# Fitting a nanobody to a site of arginines and leucines

How can one binder suit both charged and oily chemistry? The target, a DUF2867 domain-containing protein from Actinomycetota, presents helices and loops where arginines lie beside leucines and valines. Arginine offers a positive tip and a stem to pack against, while its hydrophobic neighbours call for a close nonpolar fit.

Target: MAHVDYEDYHLVDVPKASDRTAEAWARAVLEDAPESLRRSLRSGWRSLGIRLGPVAGAGVLGWPVRRSDPDVVLLGATSRLGMQGELLIERRPQHLLFATLLQFDSPLARAVWAPIARPHVRVVRHVLEQARARWE

Starting nanobody: EVQLQESGGGLVQAGGSLRLSCAASGSIPPILFVGWYRQAPGKQREVVAVITFDDRKNYVDSVKGRFTISRDNAKNTVYLQMNSLKPEDTAVYYCNVDLDDLGPDDEWGKGTLVTVSS

A model of the two together, with the target as the first chain:
């Protein structure tokens, strides 16, 4: 991704954040979600033309892993709309940062995303709250 | 394996209309995403119109009000109605879809040629 046209961030309290790598936390958030939520997330991403791999593959819920350090995992995919998407999960001492980053390579992609941005933030919040409930 | 075939192109005078079709053979999973694309000689392939979740439709500015994307799920067919055609719409048109299954489909078809004469 050469530049960022859209970004949002969520910070969630995780007292034991050091117990897992950032990638392991990403899988705990996304792959350990209930089946109906996992299916809904994948359908939503694919309905935006995002090119995901298979669920049982090397990615995180189908998202290709572009970088995986102990403190940061970067998931990334292109979209058939003419945009690139990245999900960044950063492990901090007592928090996880979950970020969505987009680059719009087409005016169409920007137009499609504009009405989705606010619902997307609510969905990510719901996903993170569901994950936190599973850890407690 | 699902294959979608583009059709409906041809030669048309400026101001005319064409309806492009993209049809799947056999039974298919639900269509999650549909895009129509075009590639003019010497140019990059560009998105023209899309249907996303909840049947939301979006168009590039150059075709808004002239082109309409639609689908008929009973026939597993996607359409692009092109009205008020202009010479600059001349291109090979492609459809590309994502289905509600476990794998991506990144293959492009042969497309259908649209030639708009002045």
């Amino acid at each position: 991704m050469a530049h960022v046209d859209y970004e949002d961030y969520h910070l969630v309290d995780v007292p034991k954040a050091s117990d897992r790598t950032a990638e392991a936390w990403a899988r705990a958030v996304l792959e350990d979600a209930p089946e109906s939520l996992r299916r809904s997330l994948r359908s939503g991403w694919r309905s935006l033309g995002i090119r995901l791999g298979p669920v049982a593959g090397a990615g995180v819920l189908g998202w290709p892993v572009r970088r995986s350090d102990p403190d940061v995992v970067l998931l990334g995919a292109t979209s058939r709309l003419g945009m690139q998407g990245e999900l960044l999960i950063e492990r901090r001492p007592q928090h996880l940062l979950f970020a969505t980053l987009l680059q719009f390579d087409s005016p169409l992609a920007r137009a499609v995303w504009a009405p989705i941005a606010r619902p997307h933030v609510r969905v990510v919040r719901h996903v993170l709250e569901q994950a936190r409930a599973r850890w407690e | 394996e699902v294959q979608l075939q583009e059709s409906g192109g041809g030669l048309v005078q400026a101001g005319g209309s064409l309806r492009l079709s993209c049809a799947a053979s056999g039974s298919i999973p639900p269509i999650l995403f549909v895009g129509w694309y075009r590639q003019a000689p010497g140019k990059q392939r560009e998105v023209v119109a899309v249907i996303t979740f909840d049947d939301r439709k979006n168009y590039v500015d150059s075709v808004k009000g002239r082109f309409t994307i639609s689908r008929d799920n009973a026939k597993n067919t996607v359409y692009l109605q092109m009205n008020s055609l202009k010479p600059e719409d001349t291109a090979v048109y492609y459809c590309n879809v994502d289905l509600d299954d476990l794998g991506p489909d990144d293959e492009w078809g042969k497309g259908t040629l649209v030639t708009v004469s002045s």

All structures and changes in binding here are computed, and none has been confirmed by experiment. Residues are numbered sequentially along each chain, without an antibody numbering scheme. Each step makes one binder mutation in the running best, initially the starting nanobody.

## 1. D to V at position 98

What happens when this CDR3 aspartate becomes a small, branched hydrocarbon?

Result: The mutation is predicted to destabilize the complex greatly. Binder D98 packs against target R46 and R80 and forms salt bridges with both. Valine cannot pair with a charge, and the variant has no reliable pose, suggesting that the starting design depends on those bridges.

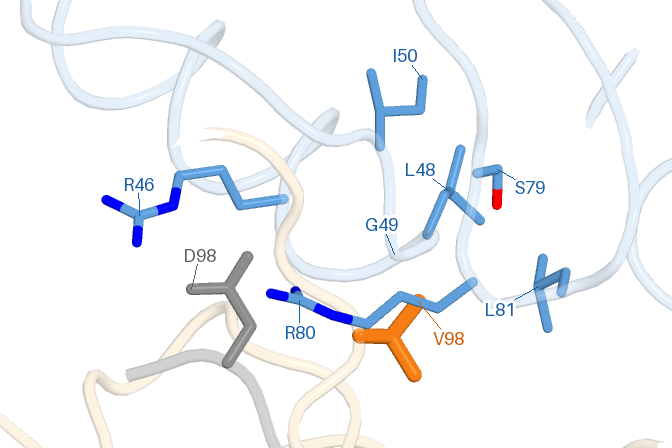
D to V at position 98 is overlaid on the earlier pose near target R46, G49 and R80, with the old side chain gray, the new one orange and target residues blue. Each close-up shows one of several predicted models, with close polar atoms joined by dashes; the text follows the consensus of the predictions, so the two can differ.

## 2. D to L at position 98

How does the longer leucine fare in the same place?

Result: A large destabilization is predicted here too, again without a dependable pose. Extra hydrocarbon apparently cannot replace the attraction to target R46 and R80 in this design, so the starting sequence stays the running best.

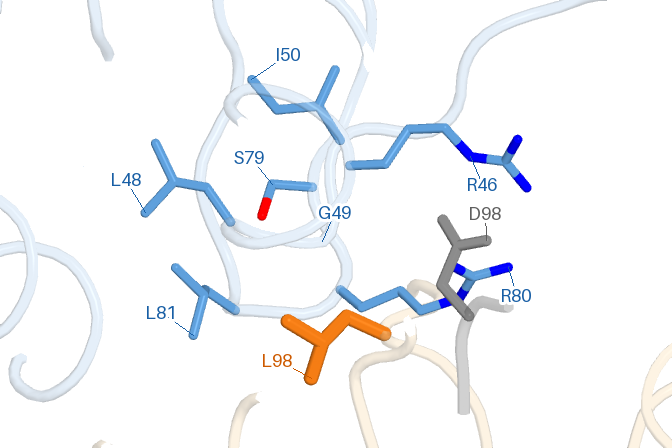
D to L at position 98 is overlaid on the earlier pose near target R46, G49 and R80.

## 3. D to Y at position 106

What does an aromatic ring do in place of another CDR3 acid?

Result: Tyrosine is predicted to destabilize the complex severely. Binder D106 forms salt bridges with target R51 and R80, whereas the variant cannot be placed with confidence. Lost charge, added bulk or both may be responsible.

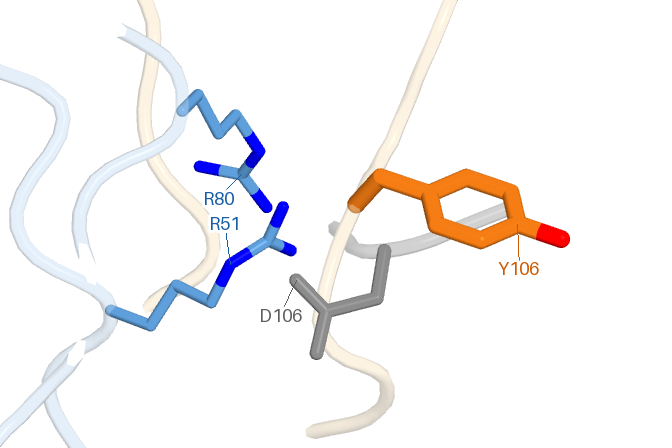
D to Y at position 106 is shown with target R51 and R80.

## 4. L to V at position 32

What follows from shortening a hydrophobic side chain in CDR1?

Result: This mutation is predicted to stabilize the complex, and it enters the running best. Binder L32 rests against target R46, and V32 keeps that contact while adding target S47. The compact side chain probably sits more snugly against this helix.

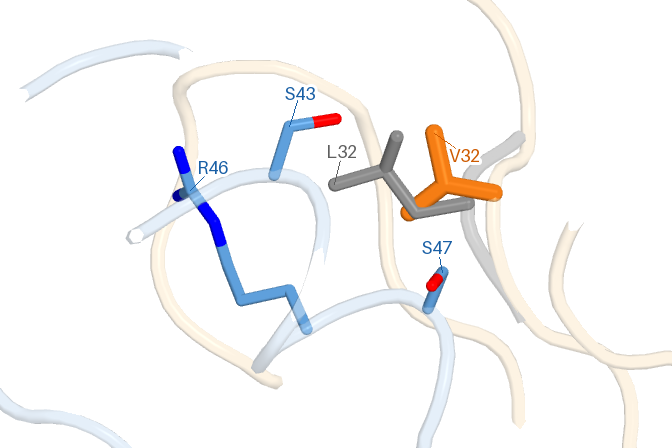
L to V at position 32 is shown with target S43, R46 and S47.

## 5. T to H at position 52

How does the interface respond to an imidazole ring in CDR2?

Result: The complex is predicted to be far less stable. Binder T52 only grazes target S47, L81 and V112, yet histidine leaves the pose uncertain. A larger polar ring may be hard to fit beside this mostly hydrophobic patch.

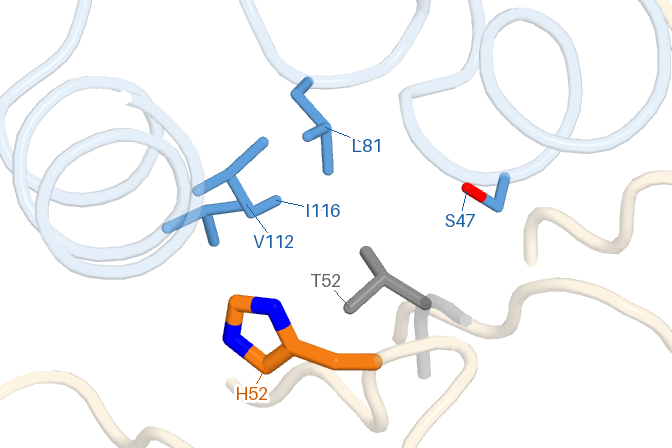
T to H at position 52 is shown with target S47, L81, V112 and I116.

## 6. D to E at position 101

Does the length of this CDR3 acid matter?

Result: Predicted stability is essentially unchanged. Binder D101 and E101 each make only marginal contact with target R46. The charge is preserved and the extra reach finds no new partner, so the running best keeps aspartate.

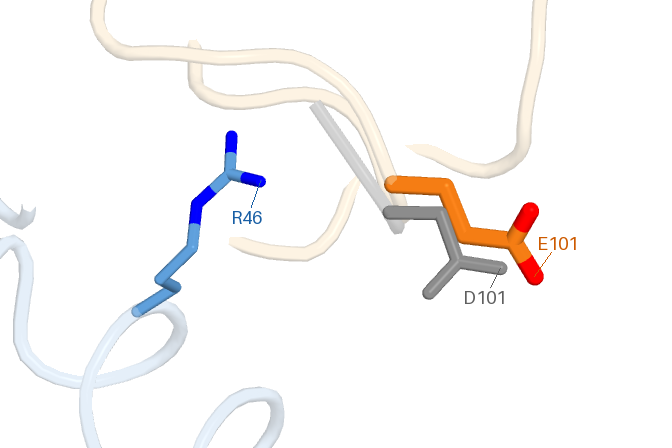
D to E at position 101 is shown with target R46.

## 7. Y to R at position 59

What is the effect of a positive charge at the end of CDR2?

Result: Arginine is predicted to destabilize the complex sharply, and no trustworthy pose emerges. Binder Y59 merely brushes target L108, which explains little. The ring may support the nanobody's own structure, or more positive charge may suit this target poorly.

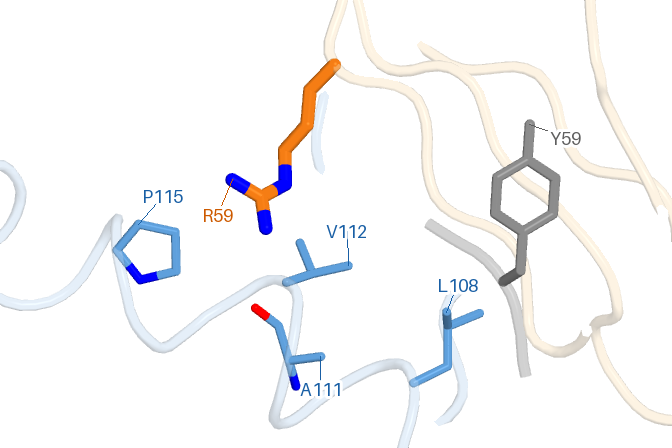
Y to R at position 59 is overlaid on the earlier pose near target L108, A111, V112 and P115.

## 8. F to Y at position 33

What difference does a hydroxyl make on this CDR1 ring?

Result: The prediction is a large loss of stability. Binder F33 packs against target S47, L48, G49, R80 and L81. Y33 loses the L48 contact, although binder R56 gains one with target P115. The hydroxyl probably disturbs a close, largely nonpolar fit.

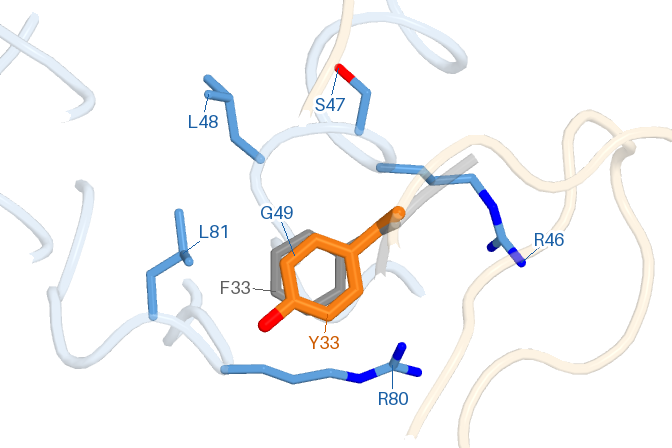
F to Y at position 33 is shown with target S47, L48, G49, R80 and L81.

## 9. V to W at position 97

What happens with a much larger side chain near the base of CDR3?

Result: Tryptophan is predicted to destabilize the complex heavily. Binder V97 has little contact with target R80, and the variant yields no convincing pose. The indole may distort the loop between binder N96 and D98, both of which engage that arginine.

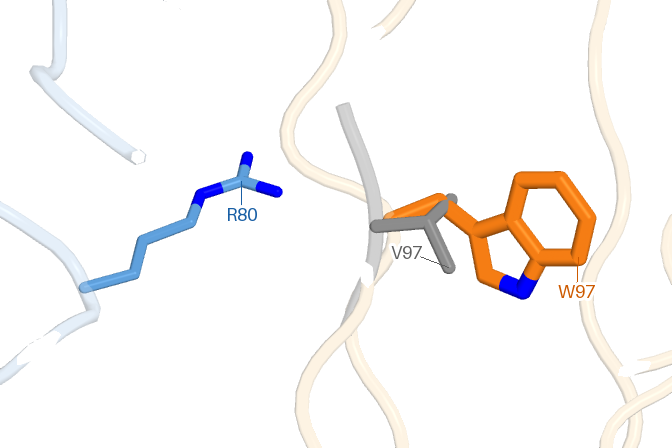
V to W at position 97 is overlaid on the earlier pose near target R80.

## 10. D to I at position 101

How does a hydrophobic residue behave at this CDR3 position?

Result: A steep drop in stability is predicted. Binder D101 lies lightly against target R46, but I101 has no consistent target contact and the pose moves. Binder F53 loses its packing on target L48, and binder L102 and D105 lose backbone hydrogen bonds with target R46 and R80, respectively. Since glutamate is tolerated, negative charge or polarity here probably helps position the loop.

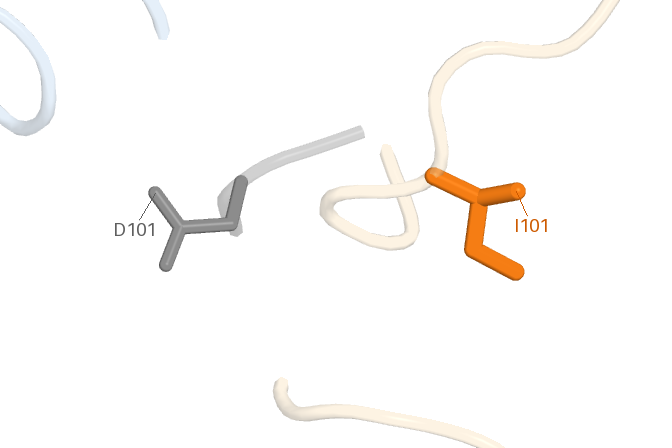
D to I at position 101 is shown with the earlier binder overlaid on the new pose and no target residue near enough to draw.

## 11. P to W at position 104

What comes of exchanging a CDR3 proline for an indole?

Result: The mutation is predicted to be roughly neutral and is not kept. Binder P104 skims target R51, L52 and R80, while W104 packs against R51. Binder N96 gains packing on target R80, and a backbone hydrogen bond with target R46 passes from binder L102 to D100. These rearrangements seem to bring no net benefit.

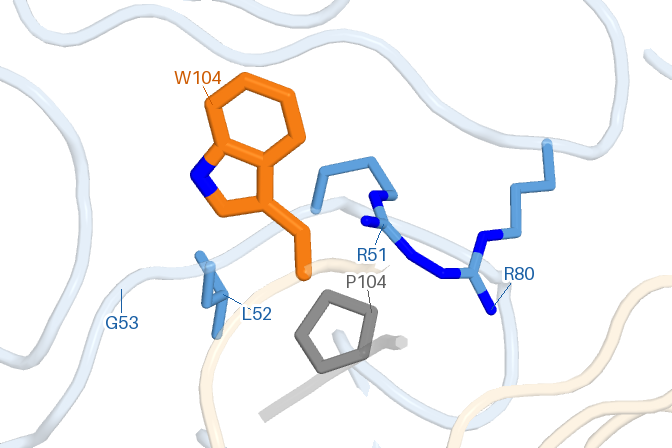
P to W at position 104 is shown with target R51, L52, G53 and R80.

## 12. L to D at position 102

What does another acid do in the middle of CDR3?

Result: Aspartate is predicted to stabilize the complex and joins V32 in the running best. Binder L102 makes a backbone hydrogen bond with target R46. D102 instead makes one with target R42 and packs against target V55. The loop reaches another part of the site, where nearby arginines plausibly favor its added negative charge.

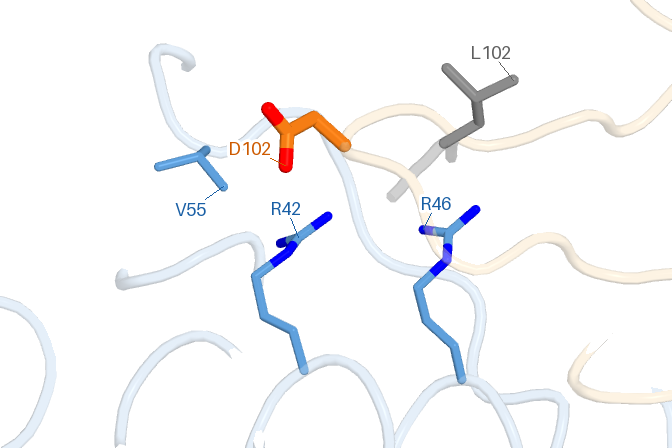
L to D at position 102 is shown with target R42, R46 and V55.

## 13. P to D at position 104

How does an acid fare a little further along the loop?

Result: Little changes in predicted stability, so proline stays. Binder P104 now makes glancing contact with target R46 and L52, whereas D104 forms a salt bridge with target R80. The cost of shedding water or losing proline's rigidity may cancel that gain.

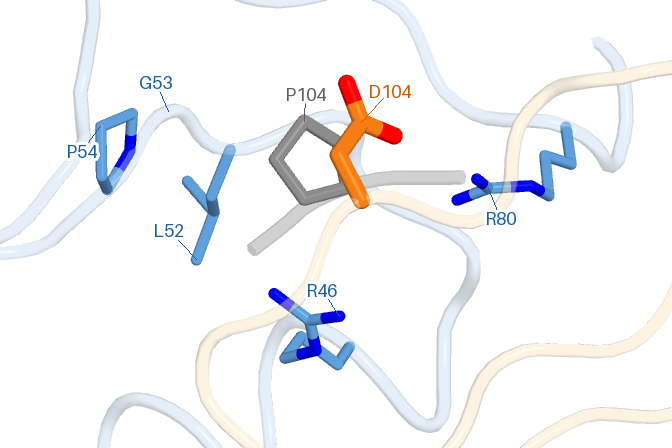
P to D at position 104 is shown with target R46, L52, P54 and R80.

## 14. G to E at position 103

What happens when this CDR3 glycine acquires a charged side chain?

Result: The complex is predicted to be about as stable as before, and glycine is retained. Binder G103 and E103 both make a backbone hydrogen bond with target R46. That interaction needs no particular side chain, and the carboxylate gains no partner.

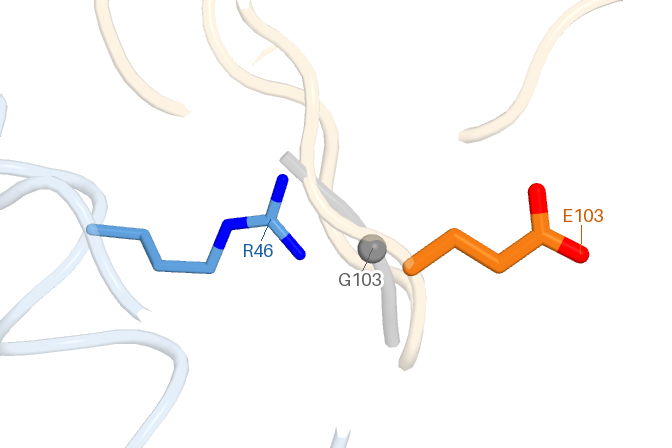
G to E at position 103 is shown with target R46.

## 15. D to V at position 98

How does the mutation from step 1 behave alongside V32 and D102?

Result: This time it is predicted to stabilize the complex, and it is carried forward. Binder D98's salt bridges with target R46 and R80 give way to V98 packing against R46 and G49. Binder N96 gains packing on R80 and binder D106 a backbone hydrogen bond with it, while binder G103 loses its bond to R46.

Perhaps D102 now supplies enough charge to free position 98 for packing. However, V32 has also arrived since step 1, and neither is tested alone with V98.

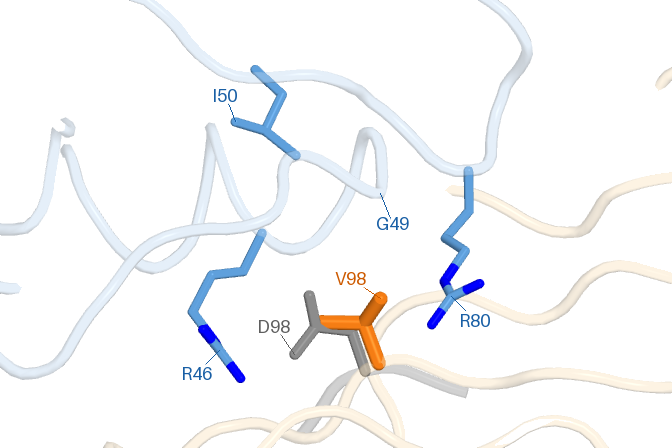
D to V at position 98 is shown with target R46, G49, I50 and R80.

## 16. F to M at position 33

What follows when a flexible hydrophobic chain replaces the CDR1 ring?

Result: Methionine is predicted to destabilize the complex greatly and is dropped. Binder M33 keeps phenylalanine's contacts with target R80 and L81 but loses S47, L48 and G49. Elsewhere, binder Y37 loses its hydrogen bond to the R80 backbone, and binder V50 and F53 lose target L108 and I116, respectively. New packing by binder V47, F53 and V98 apparently cannot compensate. Together with step 8, this suggests a need for a flat, nonpolar ring.

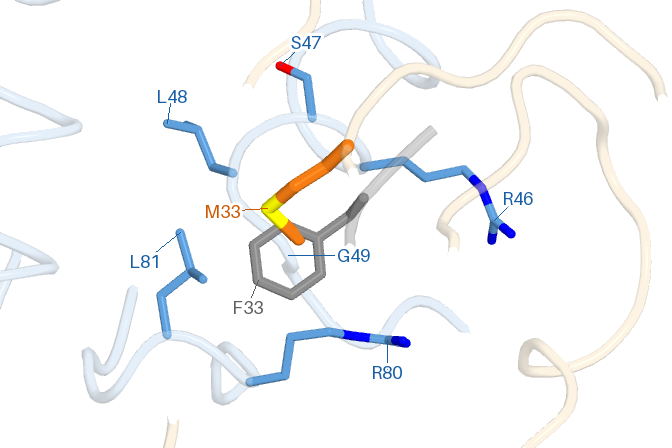
F to M at position 33 is shown with target S47, L48, G49, R80 and L81.

## The overall best design

The best design combines L to V at position 32, L to D at position 102 and D to V at position 98. Its interface is modelled with confidence, and its complex is predicted to be far more stable than the starting one.

Final nanobody: EVQLQESGGGLVQAGGSLRLSCAASGSIPPIVFVGWYRQAPGKQREVVAVITFDDRKNYVDSVKGRFTISRDNAKNTVYLQMNSLKPEDTAVYYCNVVLDDDGPDDEWGKGTLVTVSS

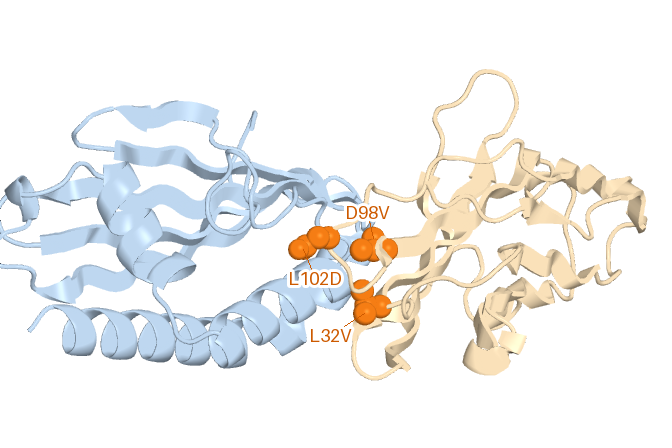
The final complex shows the target in pale blue, the binder in pale orange and the mutated side chains as orange spheres.

## What this target wants from a binder

The predictions favor phenylalanine at binder position 33, spanning target S47 to G49, R80 and L81, with a compact valine at 32. Binder V47, V50, F53, N58 and V60 cover the hydrophobic surface of target L48, L81, L108, V112 and I116. Binder Y37, N96, D106 and W108 surround target R80.

They also favor an acidic CDR3. In the final model, binder D101, D102 and D105 form salt bridges with target R46, R42 and R51, respectively. Valine at 98 is favored only in the design already carrying V32 and D102, while further acids at 103 or 104 bring no clear gain.

The computed outcomes argue against tyrosine or methionine at binder position 33, histidine at 52, arginine at 59, tryptophan at 97, isoleucine at 101 and tyrosine at 106. Several of these positions hardly contact the target, so light contact is no guarantee that a residue is free to change.